User: The target is a DUF4240 domain-containing protein from Actinomycetes: MNTNEFWALIGEAARDGGTPDTVADRAATALARRDPSEIVGFERHLRRVLDASYKVDLFGAAYLVNGGCSDEGFDAFRGWLMVQGREAFARAVGEPDSLAELAAVRRAALTGEELGSERMLGVAATAHREATGEGLPEEPATKRPNTDDFWDFDDEDEVRRRFPRLAALFNEAPAE
The starting binder is a nanobody, numbered sequentially along its chain: EVQLVESGGGLVQAGGSLRLSCVASGILLDDSYTAWYRQPPGNERDWVATILLELPVAADSVKGRFTVSRDNAKNTLYLQMNSLEPEDTATYYCWDNNNNIWGQGTLVTVSS

Predicted starting complex, target first:
């Protein structure tokens, strides 16, 4: 499964809206109709996307938006972000403050809802078990950046400098 | 171990074109996130364009004018810049996410 096929499957699953978990369920159903080799290929591509998008500033934006973020929380956040579409995903990786343009993020600033989908990370496993009755074959190891590059995500001055639009949405103004 | 080297910068008139190169060593570009950023004089670094695996994406300010591409045989990321404007004047950097490594930069000056 190539990059275009990966994103087309997610885009079709997201076409009619719904929660990220509902989109993940539709994606898993659609993927289960493919050959098992294509299901494994989806998982492999998802892992490559996660490895390629493990960026410290995107992690910091997820931390701001969700009020804290573990490594597993960052994976789930990017699962949610995949549902927003390939353009939104790739732009957020390059420019995390662009998340402020997403309706779901602006809504989360008002409601306090956490943005994430662990179920989106499990689409291929769900599809493979539905199609074959078995779990996924052994998966490649996940790459991680050097943690020495992390800045203090609780540093409000750094947050405002790096993410001015997100900070305006999620941080209280000093006058209020 | 990881090294990124930018080249191709220079002085160009508005409306002109340049092609930047970022040659990588110590990593394979097809397995990583490598991006172009730029730092205008007196400003912060801004994201310009990326290939996320096989998916090219560019900032709205350069979309349609700049095209990012990769030659895996040469392990090189390119930035084709067309219809250059004075606002595009900056030092252009290549960046690797996995190692948080920047190149030394290449200066692009667009004169009116």
Where do they meet?

Reply: The site is mostly helical. The target offers nonpolar side chains such as Trp7, Val49, Ala52, Ala90 and Val93, alongside charged ones such as Arg48, Arg86, Arg91 and, in loops, Lys55 and Asp149. The nanobody uses all three CDRs and some framework. Nothing here has been assayed: the structures and all effects on binding are computed predictions. Each step is compared with the baseline, the best design so far.

User: What does L55S in the binder's CDR2 do?

Reply: It gives a poorer predicted binder. Leu55 rests against the target's Arg86 and Ala90, and with serine the model finds no reliable binding arrangement. Serine is probably too small and polar to cover that surface.

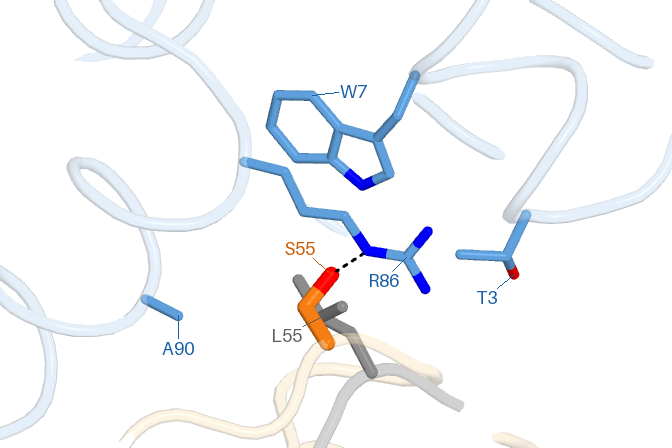
L55S near target Trp7, Arg86 and Ala90, with the old side chain gray, the new one orange and target residues blue. In every panel, a dashed line is a polar contact in that particular model; only those that persist from model to model count as bonds in the text.

User: And S32M, in CDR1?

Reply: Predicted binding is essentially unchanged, so Ser32 stays. Neither side chain keeps hold of the target. Elsewhere, the backbone of binder Leu53 gains a hydrogen bond to target Arg86, while binder Leu52 leaves target Ala52 and binder Asn97 loses its hydrogen bond to target Tyr54's backbone.

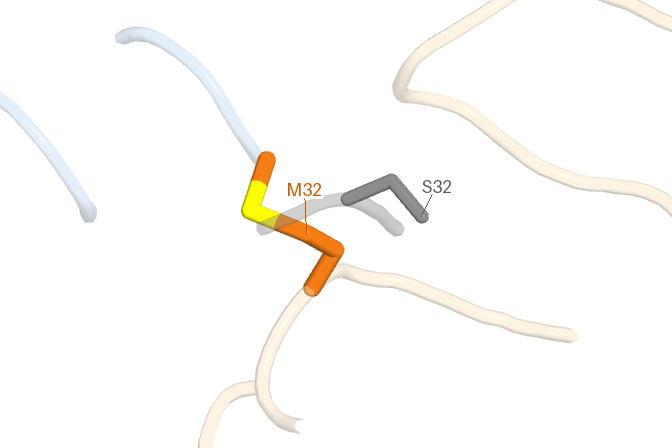
S32M, with no target residue close enough to be drawn.

User: What about D31Q and Y33E in CDR1, with N98P and N99R in CDR3?

Reply: The predicted effect is negative, and the complex cannot be placed with confidence. Binder Tyr33 lies against target Ala52 and Val93 and hydrogen-bonds to Gly94's backbone, whereas the other replaced residues make little contact. Glutamate may suit that nonpolar spot badly, but this step cannot isolate a cause.

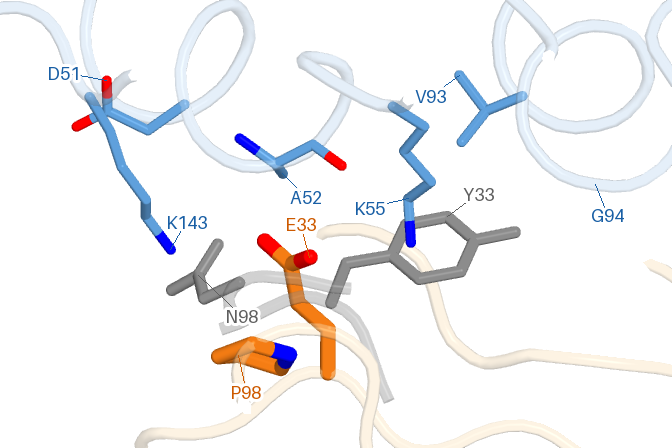
Y33E and N98P near target Asp51, Ala52, Val93 and Lys143.

User: Suppose we combine D31P, P56T, A58Y and N97D, across the CDRs?

Reply: That is expected to be a much weaker binder, with no dependable docked structure. Of the replaced residues, only Asn97 engages firmly, bonding to target Tyr54's backbone and leaning on Lys55. Moving prolines could also reshape the loops, so the cause remains open.

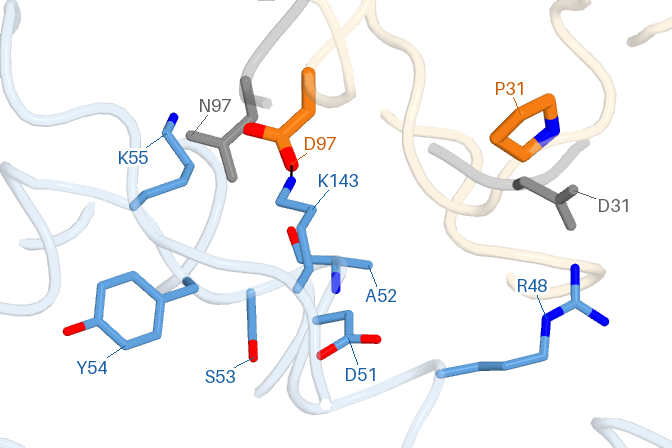
N97D and D31P near target Arg48, Tyr54 and Lys55.

User: How does E54R in CDR2 fare?

Reply: It is predicted to destabilize the complex greatly. Binder Glu54 sits against target Thr3, while the arginine variant has no well-defined placement. With the target's Arg48 and Arg86 nearby, charge repulsion is a plausible reason.

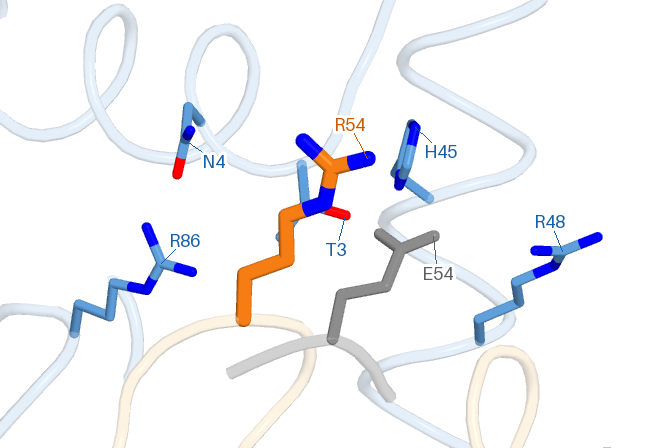
E54R near target Thr3, Arg48 and Arg86.

User: Next, Y33N, E54T, N99R and N100H together?

Reply: The result is a poorer predicted binder, and its position is uncertain. It replaces Tyr33 at target Val93, Glu54 at target Thr3, and Asn100, which hydrogen-bonds to target Asp149. Any of these could matter.

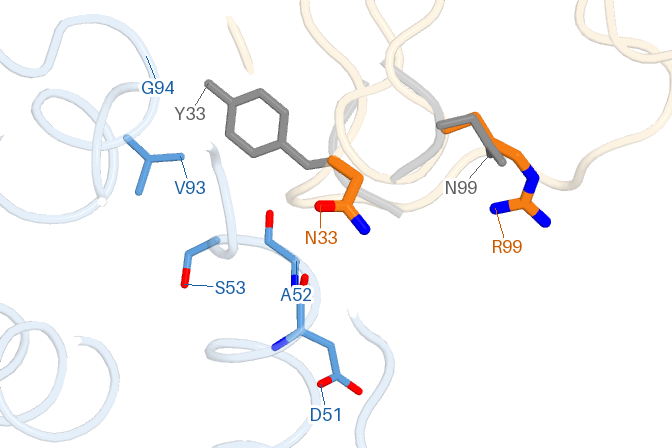
Y33N and N99R, overlaid on the baseline's pose, near target Ala52, Val93 and Gly94.

User: What happens with Y33L alone?

Reply: This is a far better predicted binder, and it becomes the baseline. Leucine gives up tyrosine's contact with target Ala52 and its hydrogen bond to Gly94, but keeps Val93 and now meets Lys55. A compact hydrophobic side chain seems to fit better here, and the hydrogen bond appears dispensable.

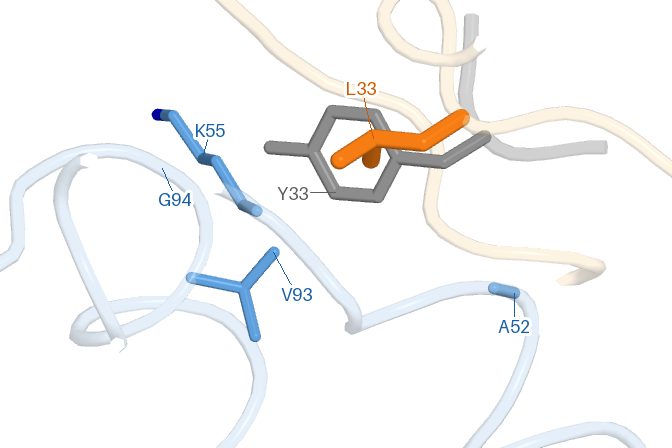
Y33L near target Ala52, Lys55, Val93 and Gly94.

User: And S32M beside that leucine?

Reply: The predicted effect is strongly negative, so Ser32 is kept. Methionine still makes no lasting contact, but the nanobody shifts. Its Leu52 and Leu53 come off target Ala52, and its Asn97 trades the hydrogen bond to target Tyr54 for bonds to Ala52's backbone and Lys55. The effect looks indirect and dependent on the surrounding sequence.

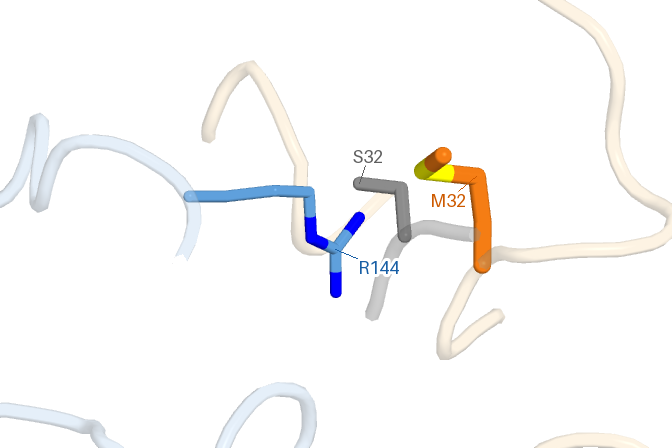
S32M near target Arg144.

User: What does V57G do in CDR2?

Reply: It is predicted to stabilize the complex and is carried forward. Valine lies against target Ala90 and Arg91, whereas glycine only grazes Ala90. Binder Asp31 gains a salt bridge to target Arg48, and binder Leu52 leaves target Phe89. Local contacts do not explain the gain, though glycine may let the loop settle differently.

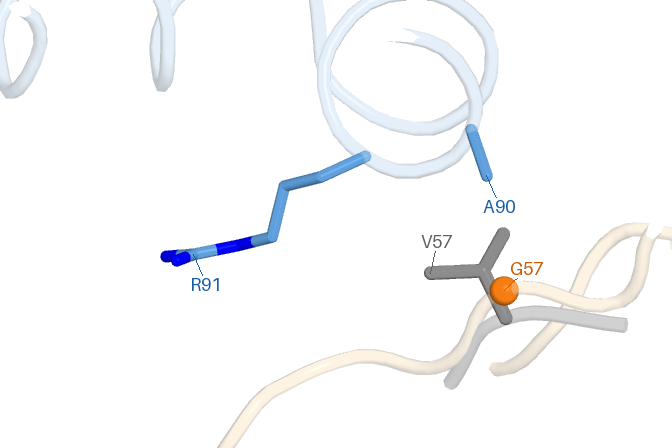
V57G near target Ala90 and Arg91.

User: With Gly57 in place, how does S32M come out?

Reply: It is expected to be a much weaker binder. Ser32 has no consistent target contact to lose, yet the methionine variant cannot be docked reliably. The contacts leave this unexplained.

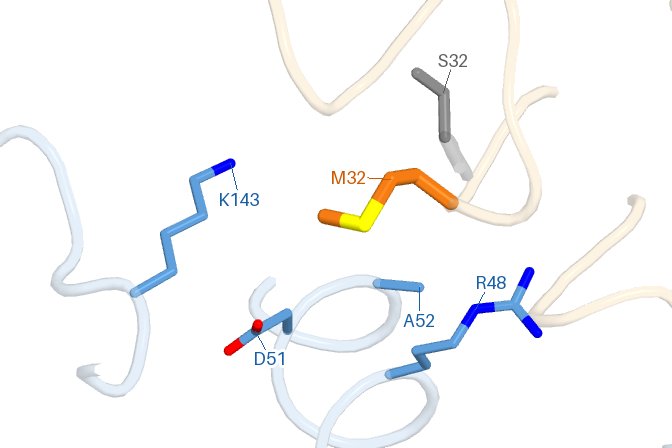
S32M, overlaid on the baseline's pose, near target Arg48, Asp51, Ala52 and Lys143.

User: What about N100R in CDR3?

Reply: The predicted effect is neutral, and the baseline stands. Like asparagine, arginine touches target Asp149, but it adds a salt bridge there and a hydrogen bond to Asn146's backbone. At target Lys55, binder Tyr37 gains a hydrogen bond while Leu33 and Trp95 lose contact. These gains and losses may cancel.

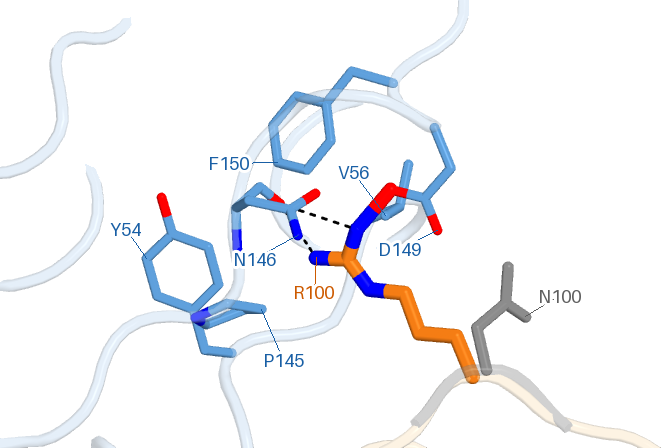
N100R near target Asn146 and Asp149.

User: And L53D in CDR2?

Reply: A far poorer predicted binder results, with no trustworthy placement. Binder Leu53 nestles against target Arg48, Val49 and Ala52. Aspartate could in principle pair with the arginine, but this spot seems to need nonpolar packing, and burying a charge is costly.

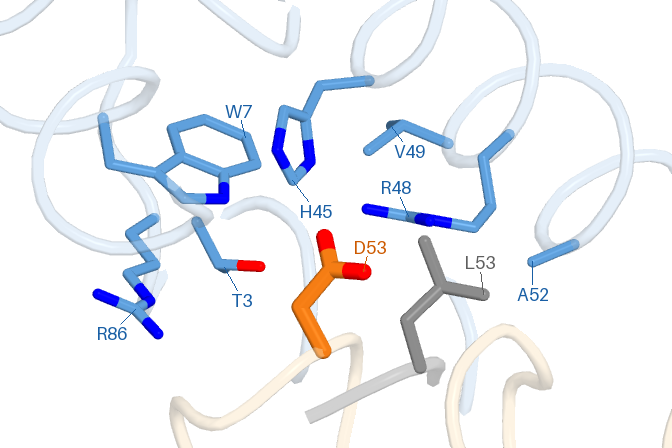
L53D near target Arg48, Val49 and Ala52.

User: How about L33N in CDR1?

Reply: That is predicted to destabilize the complex severely. Asparagine abandons target Lys55 and Val93 for Ala52, hydrogen-bonding to its backbone. Binder Tyr37 and Asn97 also gain hydrogen bonds, and Leu52 regains target Phe89. These apparently cannot replace leucine's hydrophobic contact with Val93.

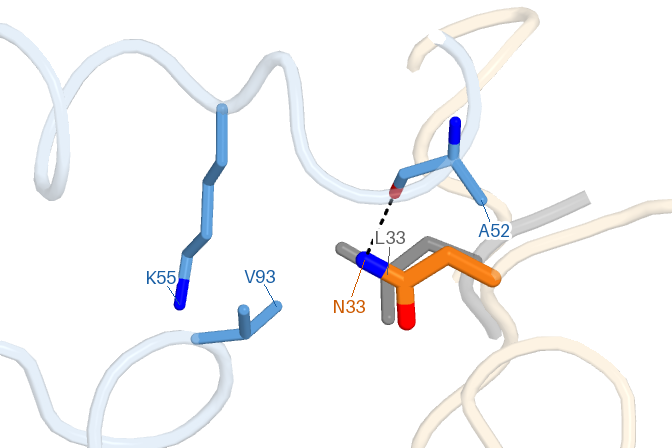
L33N near target Ala52, Lys55 and Val93.

User: What if L53W and L55F come with N97E and N98T?

Reply: The predicted effect is strongly negative, and no convincing complex forms in the model. Binder Leu53 covers target Arg48, Val49 and Ala52, while Leu55 covers Trp7, Arg86 and Ala90. Aromatic rings may crowd those places, although the CDR3 changes, including removal of Asn97's hydrogen bond, cannot be excluded.

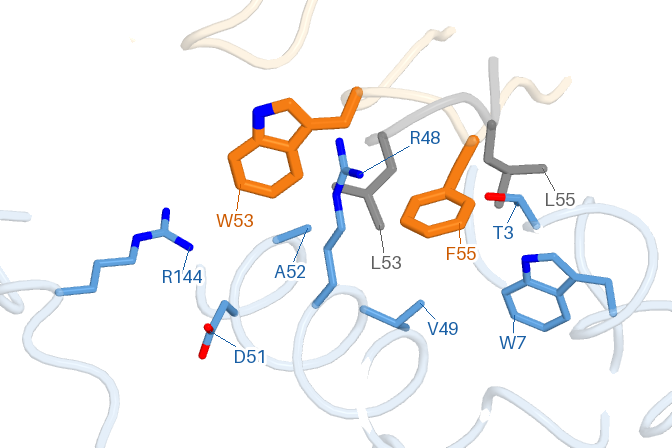
L55F and L53W near target Trp7, Arg48, Val49 and Ala52.

User: And L52D and L55Y with N98Q and N100I?

Reply: This variant is expected to be a much weaker binder, and its docking is unresolved. Binder Leu52 sits among target Val49, Ala52, Ser53 and Val93, an unlikely home for a charge. Leu55 at target Trp7 and Asn100 at target Asp149 are replaced too, so no single change can be blamed.

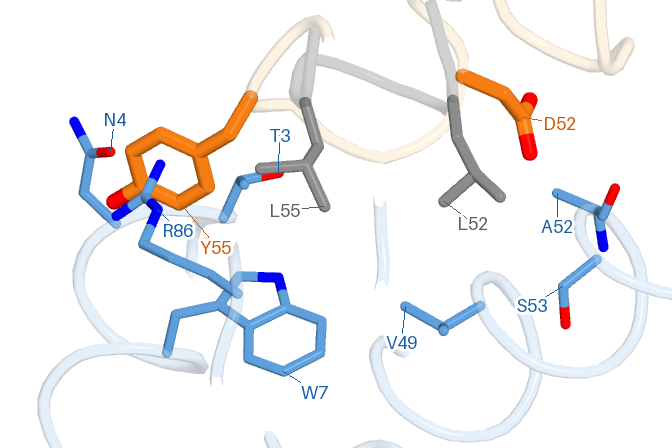
L55Y and L52D, overlaid on the baseline's pose, near target Trp7, Val49 and Ala52.

User: What do A58Y, N97E, N98K and N100K do together?

Reply: They give a better predicted binder and enter the baseline. Binder Lys100 keeps asparagine's contact with target Asp149 and adds a salt bridge. Glu97 stays against target Lys55, but lacks the hydrogen bond to Tyr54 and lies near the like-charged Asp149. Tyr58, like alanine, only brushes target Arg91, and position 98 remains unengaged. Binder Leu33 and Trp95 lose contact with Lys55.

Charge pairing may help, but Arg100 forms a similar bridge with no net gain, and A58Y and N97E each appear in an unfavorable combination too. The credit belongs to the set.

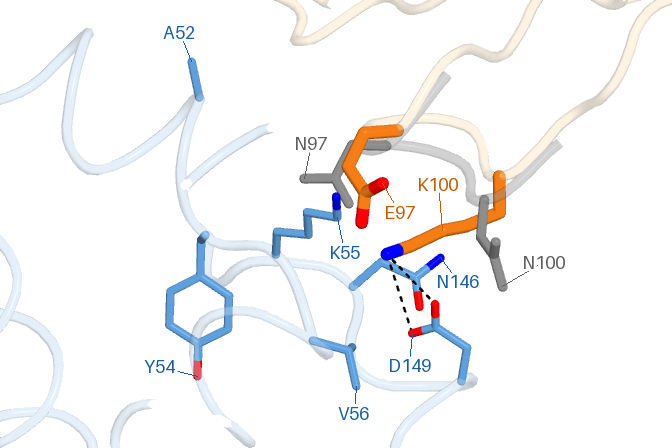
N97E and N100K near target Tyr54, Lys55 and Asp149.

User: Which design is best overall?

Reply: The one carrying Y33L, V57G, A58Y, N97E, N98K and N100K: EVQLVESGGGLVQAGGSLRLSCVASGILLDDSLTAWYRQPPGNERDWVATILLELPGYADSVKGRFTVSRDNAKNTLYLQMNSLEPEDTATYYCWDEKNKIWGQGTLVTVSS
It is a far better predicted binder than the start, with a confidently modelled interface.

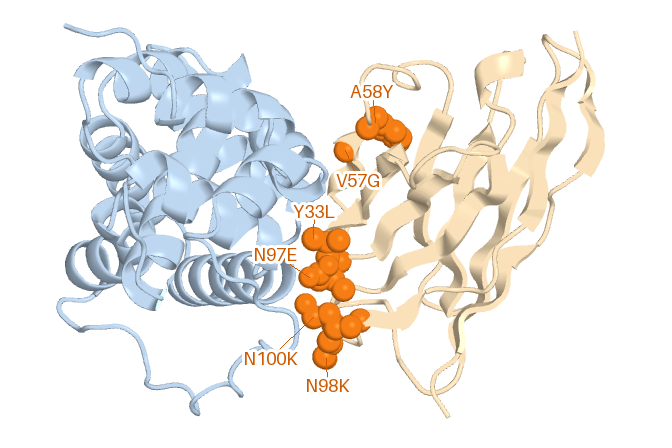
The whole final complex, with the target pale blue, the binder pale orange and side chains that differ from the start as orange spheres.

User: So what does this target want from a binder?

Reply: The predictions favor a core of leucines: binder Leu33 on target Val93, Leu52 on Val49, Ala52, Ser53 and Val93, Leu53 on Arg48 and Val49, and Leu55 on Trp7, Arg86 and Ala90. Single changes support positions 33, 53 and 55, while the case for 52 rests on its contacts and a combined change. Glycine is preferred to valine at 57.

Around that core, binder Glu54 hydrogen-bonds to target Thr3, and Glu97 and Lys100 meet the oppositely charged target Lys55 and Asp149. In the framework, Trp47 lies on target Arg91, Gly94 and Glu95, while Asp60 and Lys63 form salt bridges to target Arg91 and Glu87, though no step tests these positions.

The predictions argue against small polar or charged replacements for the leucines, arginine at 54, methionine at 32 once Leu33 is present and, less certainly, aromatics at 53 and 55. They favor preserving well-fitted hydrophobic contact over simply adding hydrogen bonds or salt bridges.